Client: The target is a PD(D/E)XK endonuclease domain-containing protein from Lactobacillales: MEKLNFTEMSPRFKEHRNFLKLSSVLVDYGYMCSWLPVDDQGADFIAVHCKTNHVLKIQLKGRVSVERKYFGKDIYMAFPINDRKPLENWMIVPHDKLVKIFISASSWEKLGGRSSGRVPLKILNDVKKISIIEPVNLR

The starting nanobody, numbered sequentially: QLQLVESGGGLVQAGGSLRLSCTASGSGYNMGWFRQGPGKEREFVAYIMSVNDFTYYADSVKGRFTISRDNAKNTLYLQMNSLKSEDTAVYYCAATNAGTSRGDAVWGKGTRVTVSS

A model of the two together, with the target as the first chain:
């Protein structure tokens, strides 16, 4: 039985795989993850802490991005530092704090969002500081 | 195949109460209630996780609605109190497994709730 190469997976299968791998990381932090069949104000899935019942509302992305529709909704963004290395260096970052770092105030007002294939080197340390986990590989 | 059958919808006056039921043909699922109002998209209402019985509610229904389940009957409930006209919708039961892809949820046919003023 052979492993399927990540590059051969459909976008939907990649999303499912990344959810499962990230869920396995979060379980060691005490969180149980579940997809929402219909999203709750932009969350793809919830993670619930087994002892505290703290809830993380998480949007799963293939690359760093911010969007107006997630603003003010206590959403966390999960993504790899570099979409050319999609199995490496995943972070979970509060959306609204990421807005303050990743996009200028004027571009936010005018465009309502930004997306990039990788986290720019100039801001990488700032983004790591606001991540709720150390960068992790989803192998 | 998992099947879900909702019941308990009807006409009720504002401020009233109604209890919805969803009977499942199997067990071990995360389950929830969702609704679609006139001219609106389907939206999340309430969810219960199978593993730890954790319940989660949309802000618009917190304190008014209670989700629960009876494992002996494979039945999910939604107790709706202090109903408002904006609660008027078709209510759907849905089920997922842990690790289920988003598109693999099983849906019931829905039950209509009308809240009159």
């Amino acid at each position: 039985m052979e492993k399927l190469n990540f590059t051969e997976m459909s976008p939907r299968f990649k999303e499912h795989r990344n959810f499962l791998k990230l869920s396995s990381v979060l379980v060691d932090y005490g969180y149980m993850c579940s997809w929402l069949p219909v999203d709750d104000q932009g969350a793809d899935f919830i993670a619930v802490h087994c002892k505290t019942n703290h809830v993380l509302k998480i949007q799963l992305k293939g690359r760093v991005s911010v969007e107006r529709k997630y603003f003010g909704k206590d959403i966390y963004m999960a993504f790899p530092i570099n979409d050319r290395k999609p199995l490496e260096n995943w972070m979970i970052v509060p959306h609204d704090k990421l807005v303050k770092i990743f996009i200028s105030a004027s571009s936010w007002e005018k465009l309502g969002g930004r997306s990039s294939g990788r986290v720019p080197l100039k801001i990488l340390n700032d983004v790591k500081k606001i991540s709720i986990i150390e960068p992790v590989n989803l192998r | 195949q998992l099947q879900l059958v909702e019941s308990g919808g009807g006409l009720v006056q504002a401020g009233g109460s109604l209890r919805l039921s969803c009977t499942a043909s199997g067990s071990g699922y995360n389950m929830g209630w969702f609704r679609q109002g006139p001219g609106k998209e389907r939206e999340f209402v309430a969810y219960i996780m199978s593993v730890n019985d954790f319940t989660y509610y949309a802000d618009s229904v917190k304190g008014r609605f209670t989700i629960s389940r009876d494992n002996a009957k494979n039945t999910l409930y939604l107790q709706m109190n202090s109903l408002k006209s904006e609660d008027t919708a078709v209510y759907y039961c849905a089920a997922t497994n842990a690790g289920t892809s988003r598109g693999d949820a099983v849906w019931g046919k829905g039950t209509r709730v009308t809240v009159s003023s």

Consultant: Every structure and outcome here comes from computation, not from an assay.

Client: What does S101Y do? The binder's serine rests against target H16.

Consultant: It is predicted to improve binding and is kept. Tyrosine reaches target R12, E15, H16 and W35 and hydrogen-bonds to E15, probably filling space that serine leaves empty.

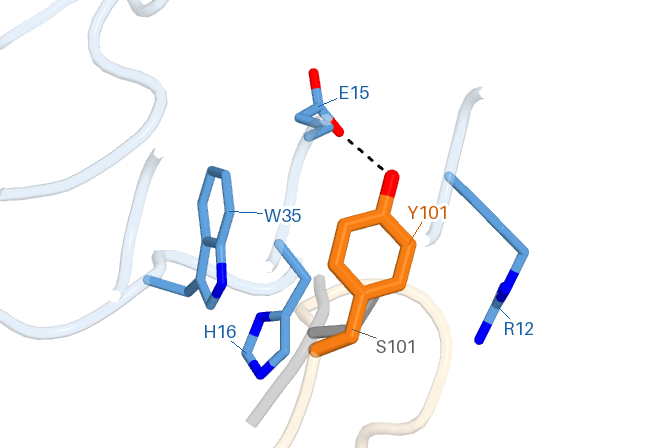
S101Y beside target R12, E15, H16 and W35, with the old side chain gray, the new orange and target residues blue. In every panel, a dashed line is a polar contact in that particular model; the text goes by what most predictions agree on, which may be fewer bonds.

Client: And Y47A? This tyrosine touches target L36 and hydrogen-bonds to S34 and the W35 backbone.

Consultant: The design ranks far lower. No reliable binding arrangement emerges, plausibly because a methyl group cannot span the gap the ring fills.

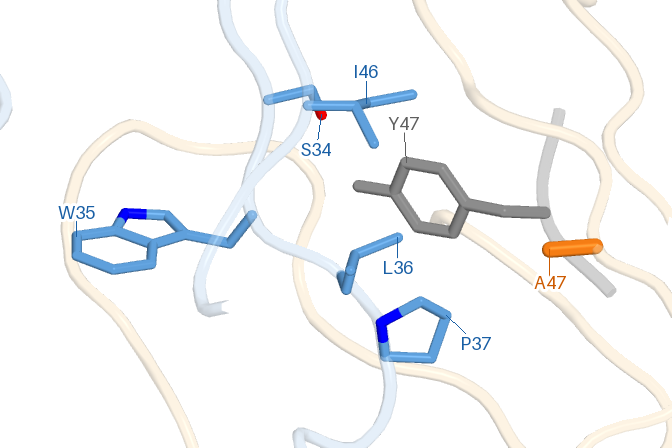
Y47A near target S34, W35 and L36.

Client: What about Y47F/D104Y, changing that same tyrosine and an aspartate salt-bridged to target R12?

Consultant: The modelled interface deteriorates. F47 lies against target S34 and I46 without the hydrogen bonds, while Y104 trades the salt bridge for contact with target P37. Either polar loss could be responsible.

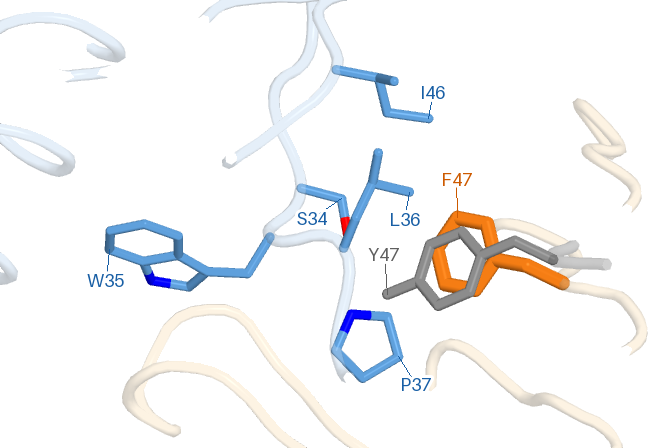
Y47F near target S34, W35 and I46.

Client: How does Y47Q fare, where tyrosine meets target S34, W35 and L36?

Consultant: It is predicted to destabilize the complex greatly, leaving the binder's placement uncertain. A flexible hydrogen-bonding group apparently cannot substitute for the rigid aromatic side chain.

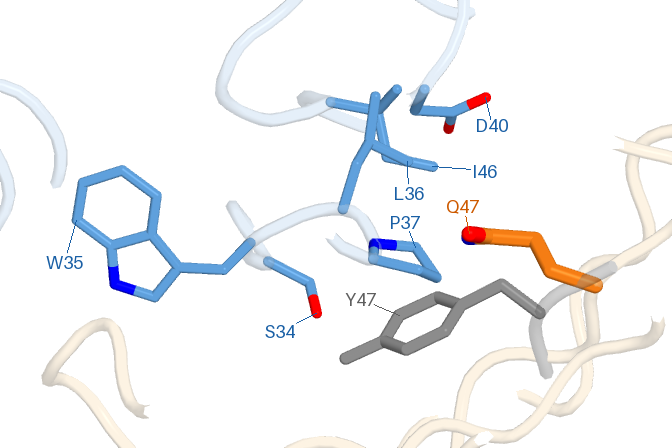
Y47Q near target S34, W35 and L36.

Client: And M49L/D104Y? In the best design so far, methionine touches target M32, S34 and V48, and aspartate pairs with target R12.

Consultant: The pair is computed to be strongly unfavorable. There is no dependable structure to interpret, so leucine's branching and the lost charge both remain possible causes.

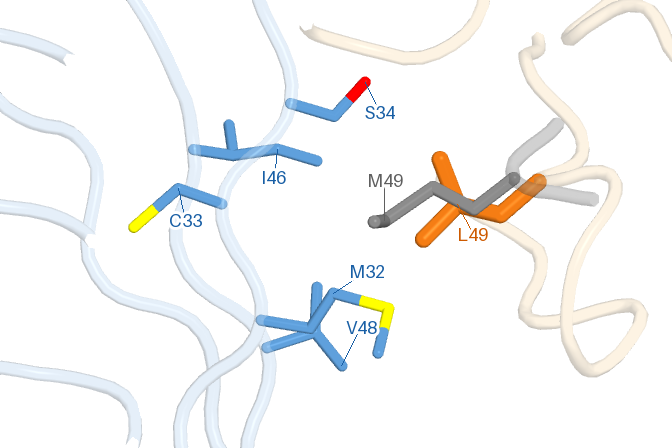
M49L near target M32, S34 and V48.

Client: What about N52R/G99N? Asparagine grazes target V48 and N53, and glycine's backbone hydrogen-bonds to target H16.

Consultant: The ranking is essentially unchanged, so only S101Y carries forward. R52 touches target C50 and hydrogen-bonds to N53 and the H49 backbone. However, N99 only brushes target H16, and binder Y101 loses packing against target E15. Gains and losses may cancel.

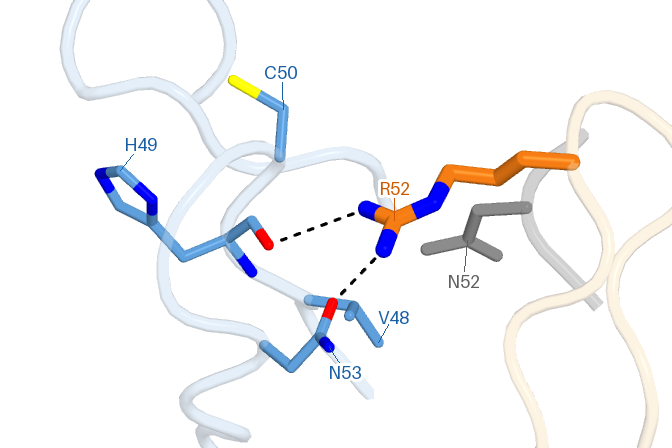
N52R near target H49, C50 and N53.

Client: And G99F/G103H? The first glycine has that backbone bond to target H16, and the second skims target R12.

Consultant: This is predicted to stabilize the complex, and both replacements join S101Y. Their own contacts stay the same, while binder Y47 gains packing against target S34. Replacing glycines may stiffen the loop, but the contacts do not clearly explain the gain.

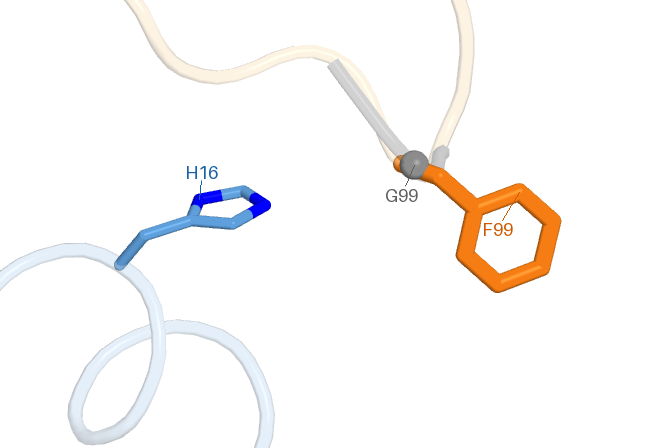
G99F beside target H16.

Client: What does F54T/Y101D do? Phenylalanine covers target V48, N53 and V55, and tyrosine covers target R12, E15, H16 and W35.

Consultant: It is predicted to impair binding. T54 gains a hydrogen bond to target N53 but loses V55, and D101 retains only target R12, now through a salt bridge. The new polar links seem not to repay the lost aromatic surface.

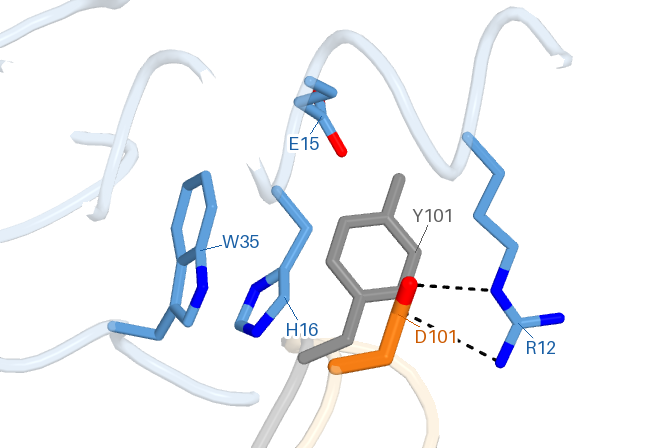
Y101D near target R12, E15, H16 and W35.

Client: And M49F/Y101S? Methionine now contacts target M32 and V48, and tyrosine holds the patch around target E15.

Consultant: The design ranks lower. F49 adds target S34 and I46, but S101 hardly reaches the target, and salt bridges from binder R102 to target E15 and binder D104 to target R12 vanish. Undoing S101Y is a likely cause, though F49 may contribute.

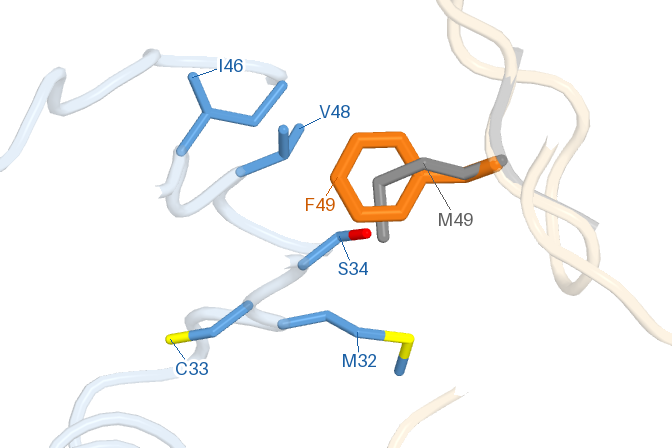
M49F near target M32, S34, I46 and V48.

Client: How about R102Q/D104E? Arginine lies against target W35 and forms salt bridges with E15 and D44, while aspartate pairs with target R12.

Consultant: The modelled interface deteriorates sharply. Q102 rests on target R12, which E104 scarcely reaches, and their salt bridges are gone. Binder Y101 also loses its hydrogen bond to target E15. This loop probably needs precisely placed charges.

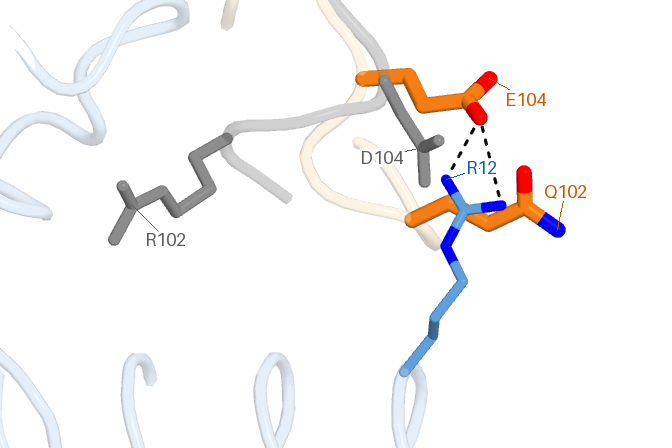
R102Q/D104E near target R12, with the old binder laid onto the new pose.

Client: And Y47N/T96I? Tyrosine engages target S34, W35 and L36, and threonine touches target P37.

Consultant: This is computed to be highly unfavorable. N47 makes only glancing contact with target S34 and I46, I96 meets target W35, and binder E43 approaches the like-charged target D40. Losing the ring may let the binder shift, consistent with the other replacements at 47.

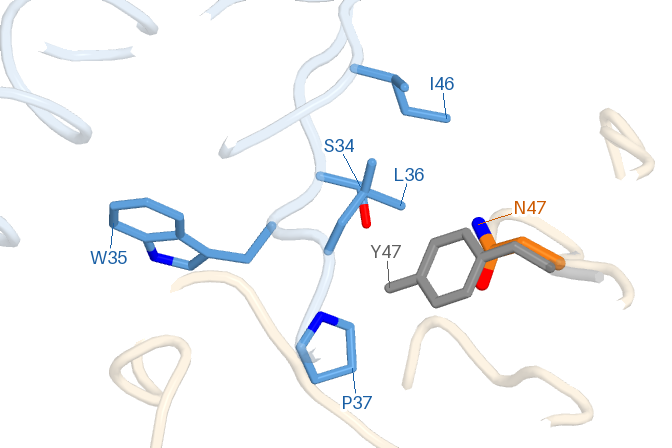
Y47N near target S34, W35, L36 and I46.

Client: What about Y56W? This tyrosine hydrogen-bonds to target D40 and lies against I46, V55 and K57.

Consultant: It is predicted to destabilize the complex. Tryptophan contacts target L36, I46 and K57 but loses the D40 bond, and binder E43 again nears target D40. A larger ring apparently cannot make up for a hydroxyl that suits the carboxylate.

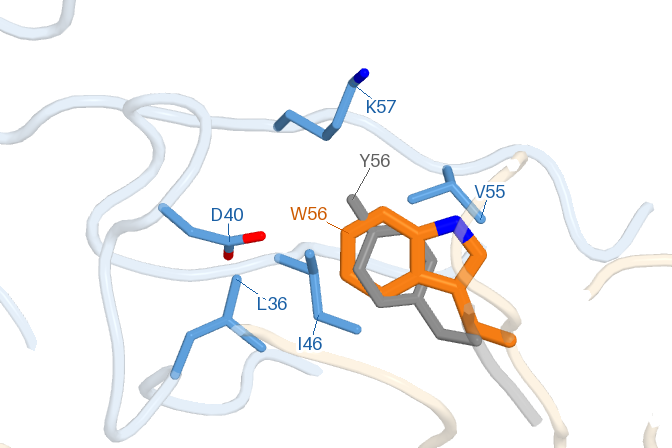
Y56W near target L36, D40, I46 and K57.

Client: And M49I/N97G? Methionine touches target M32 and V48, while asparagine has no consistent target contact.

Consultant: The design ranks higher and becomes the best design so far. I49 only brushes target S34, I46 and V48, and G97 makes no lasting contact. Binder R102 gains a hydrogen bond to the target L36 backbone, and binder Y47 picks up target P37, although binder N30 and Y47 lose their bonds to target S34. The binder may settle differently, but neither replacement can be credited alone.

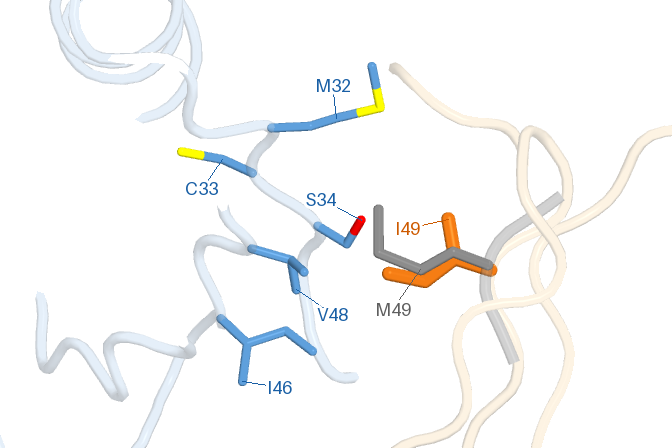
M49I near target M32, S34, I46 and V48.

Client: What does F99V/T100D do? Phenylalanine's backbone bonds to target H16, and threonine lightly touches target H16 and W35.

Consultant: It is predicted to impair binding severely, and no trustworthy arrangement emerges. Valine might distort the loop, or aspartate's charge might be poorly accommodated, but the old contacts explain little.

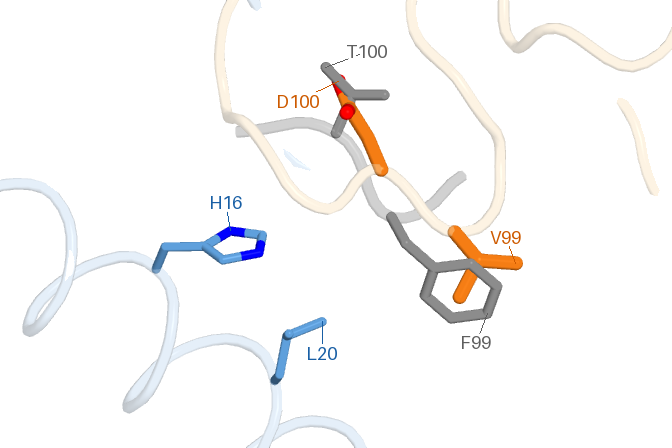
F99V/T100D near target H16 and L20.

Client: And Y47G/Y56A? The first tyrosine now sits on target L36 and P37, the second on target D40, I46, V55 and K57.

Consultant: This ranks far lower, and the binder cannot be placed reliably. Stripping both rings probably removes much of the central packing, along with the hydrogen bond to target D40.

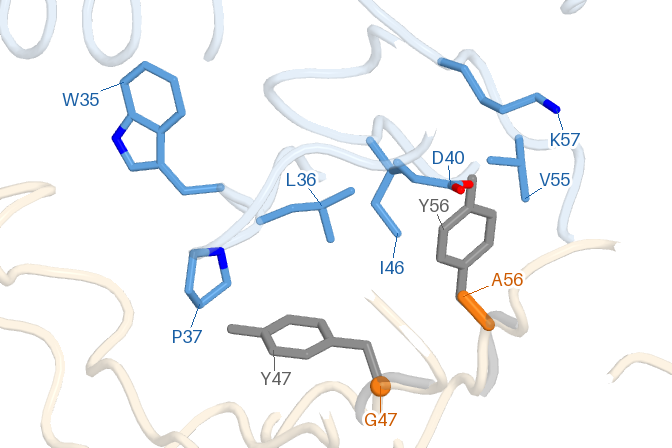
Y47G/Y56A laid onto the earlier design's pose, near target L36, P37, D40 and I46.

Client: How about V51D/R102L? Valine touches target M32, and arginine engages target W35, D44 and the L36 backbone.

Consultant: The pair is computed to be very unfavorable, with no dependable binding geometry. Aspartate would put charge beside a nonpolar methionine, and leucine cannot form a salt bridge. Either could account for it.

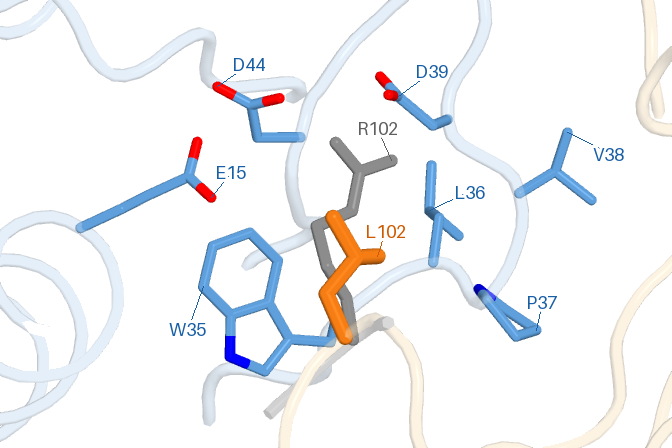
R102L near target W35, L36 and D44.

Client: Which design is best overall?

Consultant: The one carrying M49I/N97G/G99F/S101Y/G103H, which ranks far higher than the start and has a confidently predicted interface: QLQLVESGGGLVQAGGSLRLSCTASGSGYNMGWFRQGPGKEREFVAYIISVNDFTYYADSVKGRFTISRDNAKNTLYLQMNSLKSEDTAVYYCAATGAFTYRHDAVWGKGTRVTVSS

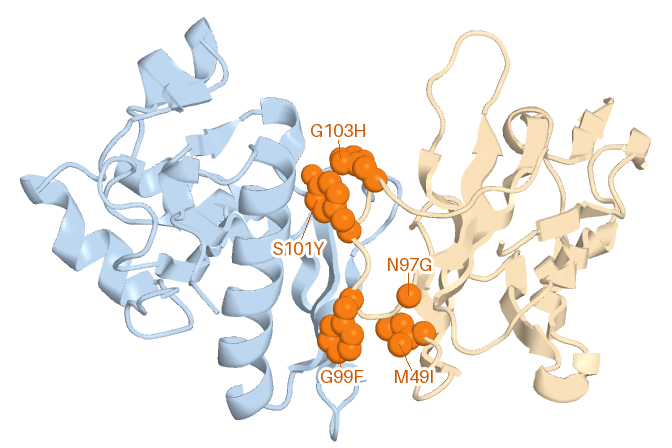
The final complex, target pale blue and binder pale orange, with side chains that differ from the start as orange spheres.

Client: What does this target want from a binder?

Consultant: The predictions favor tyrosine at binder position 47 against target L36 and P37, at 56 bonding to target D40, and at 101 across target R12, E15, H16 and W35. Single replacements support each choice. Paired replacements suggest keeping the binder's R102 and D104 opposite target D44 and R12, and its nonpolar V51 and F54 against target M32 and V48. Binder F34 and W107 cover target P37 and V38, though neither is varied.

Binder I49 with G97, and F99 with H103, are favored as pairs, for less certain reasons. The predictions disfavor small or nonaromatic residues at 47, tryptophan at 56, and combinations that shrink 101 or remove the loop's salt bridges.